# Mutating a minibinder against acetolactate synthase small subunit

The target is the acetolactate synthase small subunit.

Target sequence: MRHIISALVENRPGVLAKIAALVRARGYNIDSLSVGETDDPTISRMTFAVIGDDRILEQVTKQLNRLIDVIKVLDFTDRDYVERELVLAKIACPPGHRGQIIELMDVFRGRICDLGPSSVTVEATGDEKKIEALIELLRPFGIKEIARTGLVALLRGDPKDRNGASRGVRARKSAPPPVAPGTSPADSGDAGAPLA

Starting binder: SHDYRDLSDADISRIMRGAIDGLKELQELARENPGEDVELEVVVNLARGRAAEIIFRADRRGGLSVRIEVFRERDRERYRRRRRR

This is the structural model for those sequences.
């Protein structure tokens, strides 16, 4: 079963490496991963398509939440969302096939990006179903190579947990853990005397 | 099957004509039936006793799926039985 997870992360050196190490160490089956800056350049959004059952999904979410650079993790399972992916595909195009490829892209609302002597490169955006449908339609021509961005996704409408989205970007904090001491090591950021 | 390597350029063109025309028809059906799931099956006759079946589905939320299968005409009944299961 395929699940979408969206994570807001601090845009710092090494954050992507930490997440990749987590995925590798746990052996999660990740179908796609995309990363890009939000409107705040200090914050990036990562979108994961994870293959597994509810137990795997729960593990991924918990492990991501434990990383200090991860601000927020949302599980889109059973939520209403918009998803999009961009694909570029280089298609074999012997004489006589160019017109059909052009016509298909017009009907599919994709684009022709490049015309080579024996190939055509096309672009499309859409949800997973649209992208897979395009790939199936192109397969008889012969796909020479393909590049996919992976999915990006946002919840539809104005969900309640989005009421902090305009202000939900975590500001960078310079405060150390408050005088951290007299508690267990697991409480290291929380022992804070807030008034210093 | 997804092995298209044995198809001639002419057979590939026949499949793609069916796919383009089928997709246009599916889009019209979806536009004419808003909020409904629609399905369209296109069968394309190919050379050497072969055929292609193209199945389009559009769900009520605008999701699209496509499946293309190539088979020999002599195996049509066997193929149809597998699909029904």
């Amino acid at each position: 079963m395929r699940h979408i997870i969206s994570a807001l992360v601090e845009n710092r050196p090494g954050v992507l490496a930490k997440i990749a190490a987590l995925v590798r160490a746990r052996g999660y089956n990740i179908d796609s991963l995309s990363v890009g800056e939000t409107d705040d350049p200090t914050i990036s959004r990562m979108t994961f398509a994870v293959i597994g059952d509810d137990r795997i999904l729960e593990q991924v979410t918990k492990q991501l939440n434990r990383l200090i650079d991860v601000i927020k993790v949302l599980d889109f399972t059973d939520r209403d969302y918009v998803e999009r992916e961009l694909v570029l595909a280089k298609i074999a195009c012997p004489p006589g096939h160019r017109g059909q490829i052009i016509e298909l892209m017009d009907v599919f609302r994709g684009r022709i990006c490049d015309l080579g002597p024996s190939s055509v490169t096309v672009e499309a955006t859409g949800d997973e179903k649209k992208i897979e449908a395009l790939i199936e339609l192109l397969r008889p021509f012969g796909i020479k190579e393909i590049a996919r961005t992976g999915l990006v996704a946002l919840l539809r409408g104005d969900p309640k947990d989005r009421n902090g989205a305009s202000r939900g970007v975590r500001a960078r904090k310079s405060a150390p853990p408050p005088v951290a001491p007299g508690t267990s090591p697991a409480d290291s950021g929380d022992a804070g005397a807030p008034l210093a | 099957s997804h092995d298209y390597r044995d198809l001639s350029d002419a057979d590939i063109s026949r499949i793609m004509r069916g796919a383009i025309d089928g997709l246009k028809e599916l889009q019209e059906l979806a536009r004419e039936n808003p909020g409904e799931d629609v399905e369209l099956e296109v069968v394309v006759n190919l050379a050497r006793g072969r055929a292609a079946e193209i199945i389009f589905r559009a769900d009520r939320r605008g999701g699209l799926s496509v499946r293309i299968e190539v088979f020999r005409e002599r195996d049509r009944e066997r193929y149809r039985r597998r699909r029904r299961r």

All structures and outcomes here are computed predictions, not measurements.

## The first helix

Binder Asp9 hydrogen-bonds to target His97, Ser13 to target Gln100, and Ile20 rests against target Gln100, Glu103 and Leu104. Does a variant with Asp9Glu, Ser13Gly and Ile20Gln bind the target better or worse than the starting design?

Prediction: Worse, with no reliable placement on the target. Lost hydrogen bonding, a more flexible helix or weaker hydrophobic packing could each contribute.

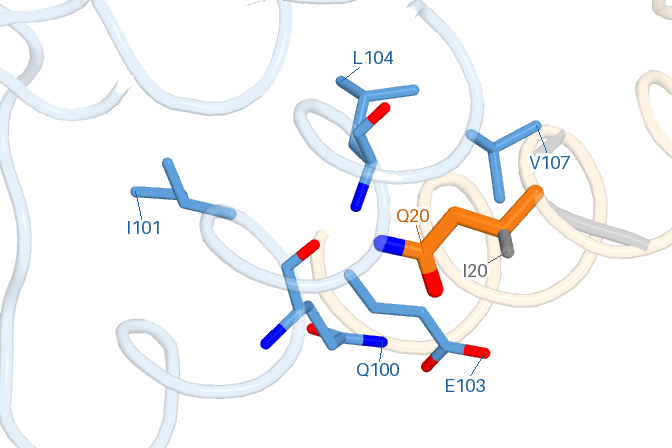
Ile20Gln overlaid on the earlier pose, with the old side chain gray, the new one orange, and target residues including Gln100, Glu103 and Leu104 blue. Throughout, dashed lines are the polar contacts of just the one model drawn; a bond that most other predictions lack is treated as absent in the text.

Binder Ile12 lies against target His97 and Phe141. Does Ile12Phe, paired with Ile20Tyr over target Leu104, hurt binding?

Prediction: Yes, it does. No convincing complex forms, perhaps because one or both rings are too bulky.

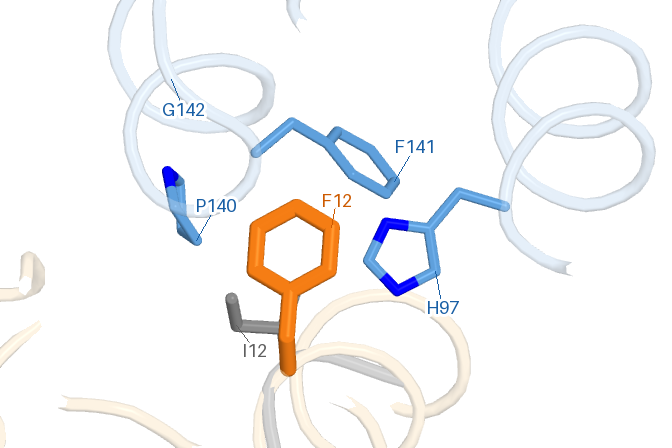
Ile12Phe overlaid on the earlier pose, near target His97, Pro140 and Phe141.

## The N-terminal loop and the helix

Binder His2 has no steady partner, Tyr4 touches target Arg139 and Pro140, and Leu23 meets target Val107 and Phe108. Will a variant with His2Asn, Tyr4Leu and Leu23Arg bind worse?

Prediction: No, about equally, though in a different pose. Leu4 meets target Glu136, while Arg23 hydrogen-bonds to target Val107's backbone but approaches the target's positive Arg109. Gains and losses may cancel.

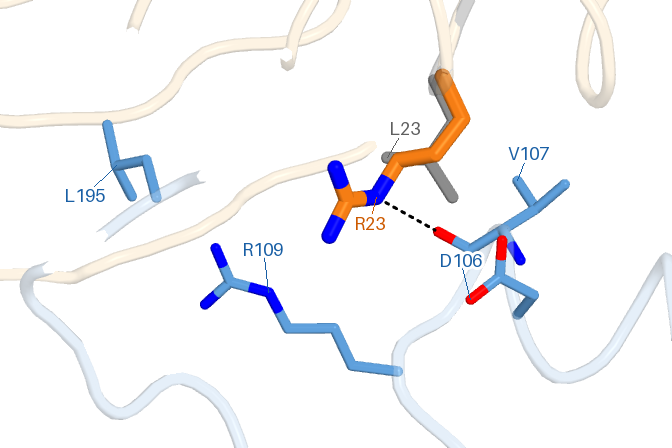
Leu23Arg in the new pose, old binder overlaid, near target Val107 and Arg109.

With only His2Lys, at that unengaged loop position, does the design bind better or worse?

Prediction: Neither. The pose shifts, and target Glu103 gains a salt bridge from Lys2 and a hydrogen bond from binder Tyr4, without net benefit. The starting sequence remains the working design.

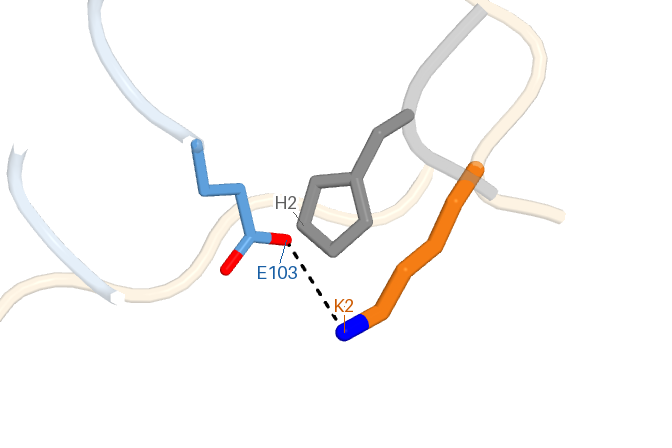
His2Lys in the new pose, old binder overlaid, beside target Glu103.

## The third strand and the helix's charges

Binder Val66, on the third strand, sits against target Ala133 and Leu137. Does Val66Ala hurt binding?

Prediction: No, it helps greatly, and joins the working design. Ala66 keeps both partners as the pose shifts, bringing binder Met16 onto target Pro140 and binder Arg61 into a salt bridge with target Asp80, though near the target's positive Arg156. The smaller side chain probably lets the binder settle more snugly.

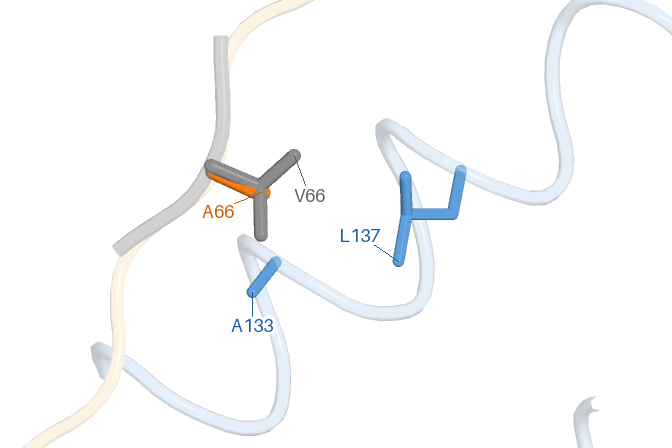
Val66Ala beside target Ala133 and Leu137.

Binder Lys24 forms a salt bridge with target Glu103 and touches Val107, while binder Leu64 covers target Phe108 and Ala133 and shares a backbone hydrogen bond with Lys130. Will Lys24Glu with Leu64Val bind worse?

Prediction: Yes, far worse, with no dependable pose. Glu24 may repel target Glu103, and the shorter valine may miss its hydrophobic partners; this trial cannot separate the two.

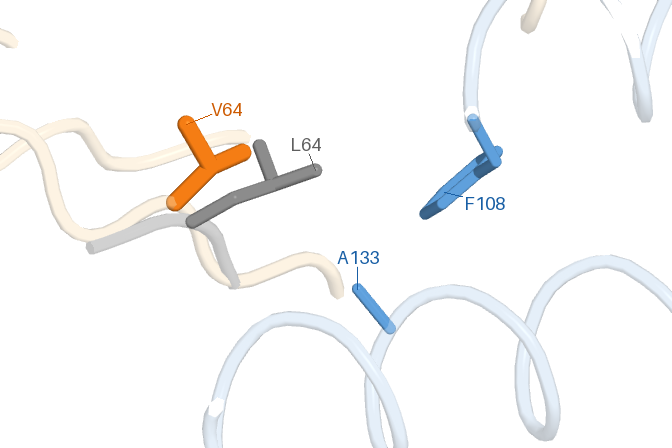
Leu64Val beside target Phe108 and Ala133.

In the working design, binder Arg17 also forms a salt bridge with target Glu103. Does the Arg17Gly variant bind the target better or worse?

Prediction: About the same, and it is not kept. The pose shifts and Gly17 only grazes target Gln100, suggesting this salt bridge is dispensable.

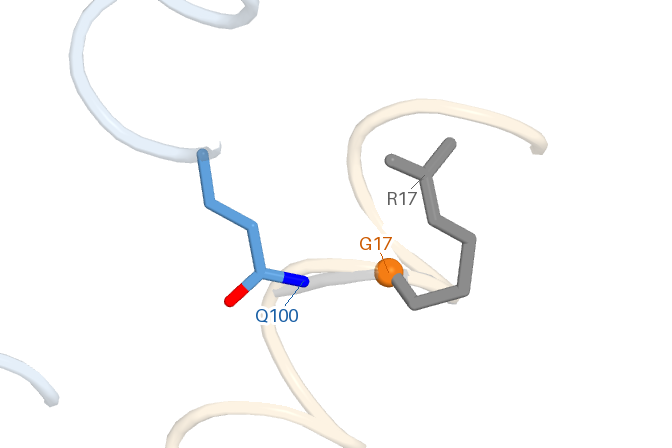
Arg17Gly in the new pose, old binder overlaid, near target Gln100.

## The hydrophobic face

Binder Tyr4 leans on target Arg139 and Pro140, Asp11 in the helix has no steady partner, and Arg67 on the strand brushes target Glu136. Do Tyr4Phe, Asp11Glu and Arg67Lys together hurt binding?

Prediction: No, they help, and all three carry forward. Their contacts persist, but a shift separates binder Arg61 from target Arg156. Reduced repulsion may contribute, though no single mutation can take credit.

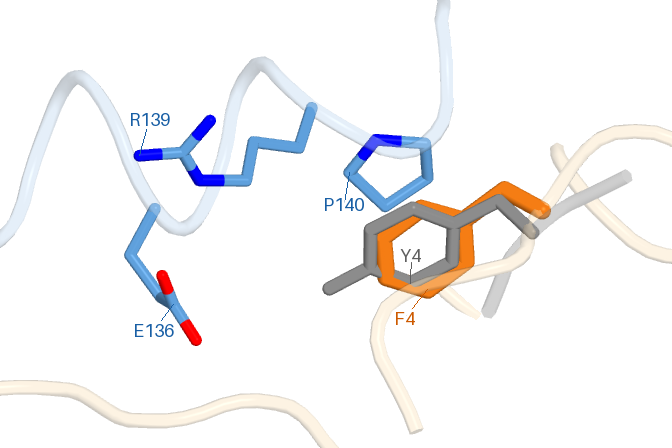
Tyr4Phe beside target Glu136, Arg139 and Pro140.

In the binder's helix, Ile12 contacts target His97 and Phe141, while Gly18 makes no lasting contact. Will Ile12Val with Gly18Val bind worse?

Prediction: No, better, and both are kept. Val12 adds target Pro140 and binder Asp9 reaches target Pro94, although binder His2 and Ile68 each lose an interaction with target Glu136. Val18 remains unengaged. A closer fit at 12 or a stiffer helix could explain the gain.

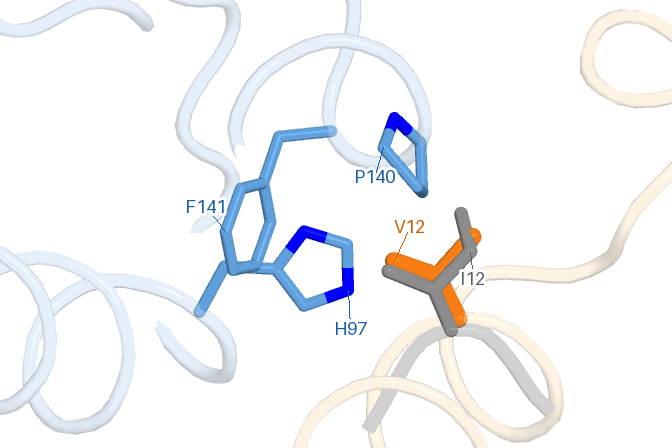
Ile12Val beside target His97, Pro140 and Phe141.

Binder Ile20 still nestles among target Gln100, Glu103 and Leu104. Does the Ile20Leu variant bind better or worse?

Prediction: Worse. Leu20 keeps those partners, but binder Leu23 loses target Phe108 and binder Lys24 loses target Val107. Different branching seems to disturb nearby packing, outweighing relief of a like-charge pairing between binder Asp21 and target Glu103.

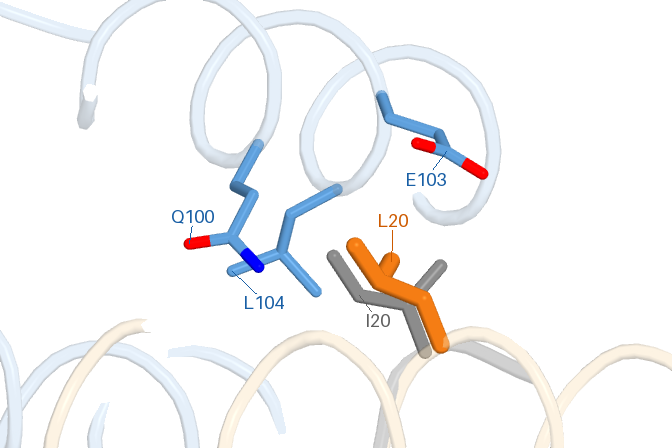
Ile20Leu beside target Gln100, Glu103 and Leu104.

Binder Arg17 pairs with target Glu103, Gln27 in the helix skims target Val107, and Ala66 fits against target Ala133 and Leu137. Do Arg17Lys, Gln27Trp and Ala66Leu hurt binding?

Prediction: Yes, severely, leaving no trustworthy pose. Crowding at 66 would fit the earlier gain from alanine, but the other mutations, especially the bulky tryptophan, may share the blame.

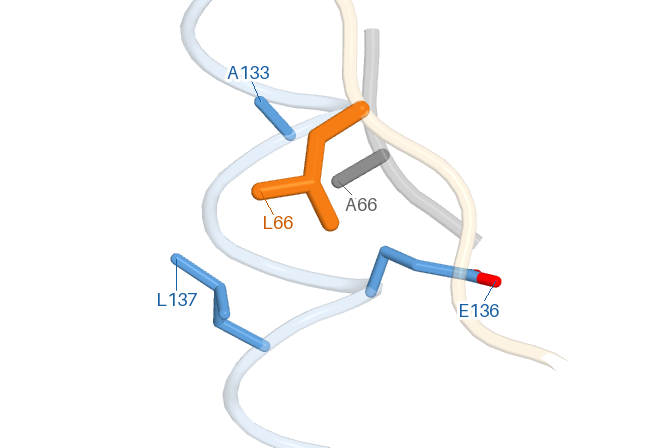
Ala66Leu beside target Ala133, Glu136 and Leu137.

## The loops and the ends of the interface

Binder Arg61, in a loop, now has no steady target partner. Does Arg61Asp improve binding or weaken it?

Prediction: Neither, so Arg61 stays. Asp61 is equally unengaged, which probably explains the tolerance. Binder His2 regains contact with target Glu136 to little effect.

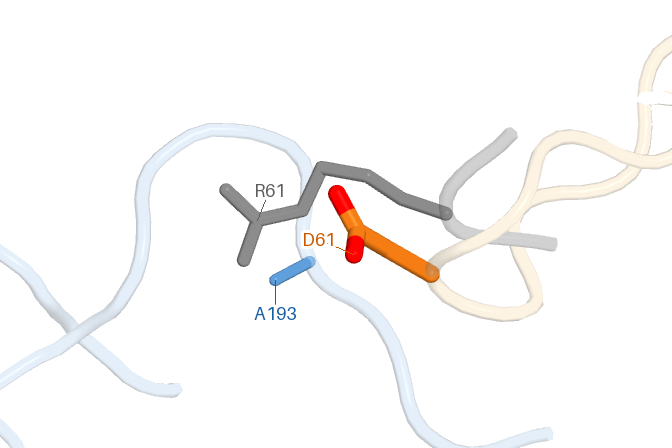
Arg61Asp near target Ala193.

Binder His2 also lacks a consistent partner in the working design. Will His2Asn alone bind worse?

Prediction: No, about equally, and His2 stays. Asparagine finds no partner either, suggesting this position contributes little.

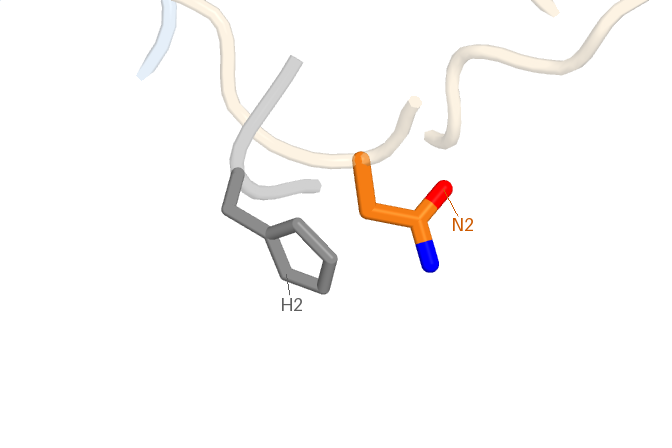
His2Asn, with no target residue close enough to draw.

Binder Phe4 rests on target Arg139 and Pro140. On the third strand, Ile68 covers target Leu137 and Pro140 and makes a backbone hydrogen bond to Glu136. Do Phe4Tyr and Ile68Val hurt binding?

Prediction: Yes, greatly. The pose shifts and binder Met16 meets target Gln100. Tyr4 keeps its partners, but Val68 hardly reaches its own. Lost packing at 68 is a plausible cause, though the restored hydroxyl at 4 may also matter.

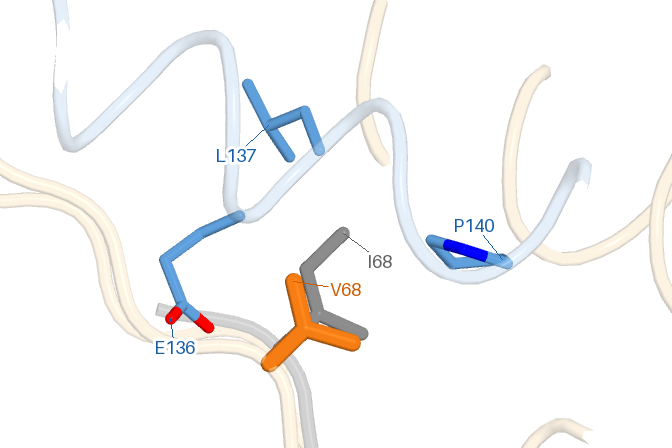
Ile68Val in the new pose, old binder overlaid, near target Glu136, Leu137 and Pro140.

Binder Gln27 makes only glancing contact with target Val107. Will Gln27Leu bind worse?

Prediction: No, better, and it is kept. Leu27 touches Val107 just as lightly, so contacts do not explain the gain. Leucine may suit the helix or its nonpolar neighbor.

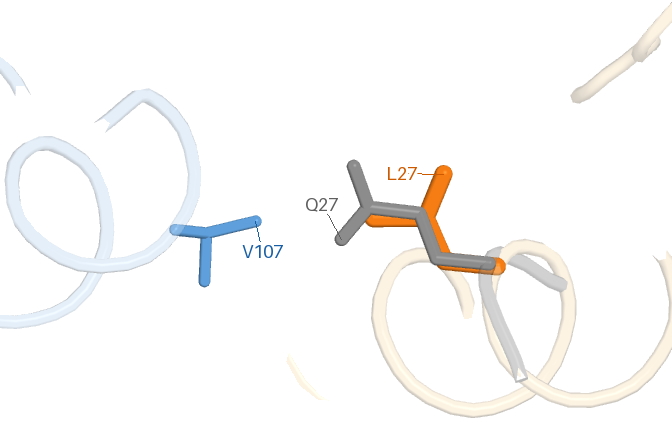
Gln27Leu beside target Val107.

## The whole interface

The best design carries Tyr4Phe, Asp11Glu, Ile12Val, Gly18Val, Gln27Leu, Val66Ala and Arg67Lys. It has a confidently modelled interface and is predicted to bind far better than the start.

Final binder: SHDFRDLSDAEVSRIMRVAIDGLKELLELARENPGEDVELEVVVNLARGRAAEIIFRADRRGGLSAKIEVFRERDRERYRRRRRR

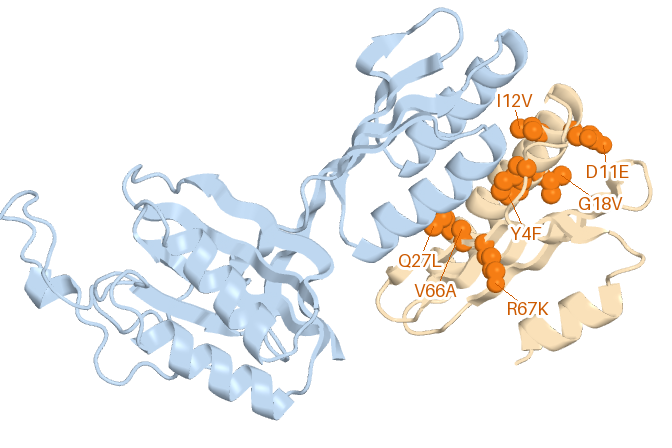
The final complex, target pale blue and binder pale orange, with mutated side chains as orange spheres.

The predictions favor carefully sized hydrophobic side chains over the target's Leu104, Val107, Phe108, Ala133, Leu137, Pro140 and Phe141. The binder supplies Phe4 from its loop, Val12, Met16, Ile20 and Leu23 from its helix, and Phe56, Leu64, Ala66 and Ile68 from its strands. Single mutations support small alanine at 66, isoleucine over leucine at 20, and leucine over glutamine at 27. Around this patch, binder Asp9 and Ser13 hydrogen-bond to target His97, while binder Lys24 and Asp59 form salt bridges with target Glu103 and Lys129, respectively.

Combined mutations argue, less certainly, against aromatic rings at 12, 20 or 27, bulk at 66, shorter side chains at 64 or 68, and negative charge at 24. Positions 2 and 61 look tolerant, and an extra salt bridge is no guarantee of tighter predicted binding.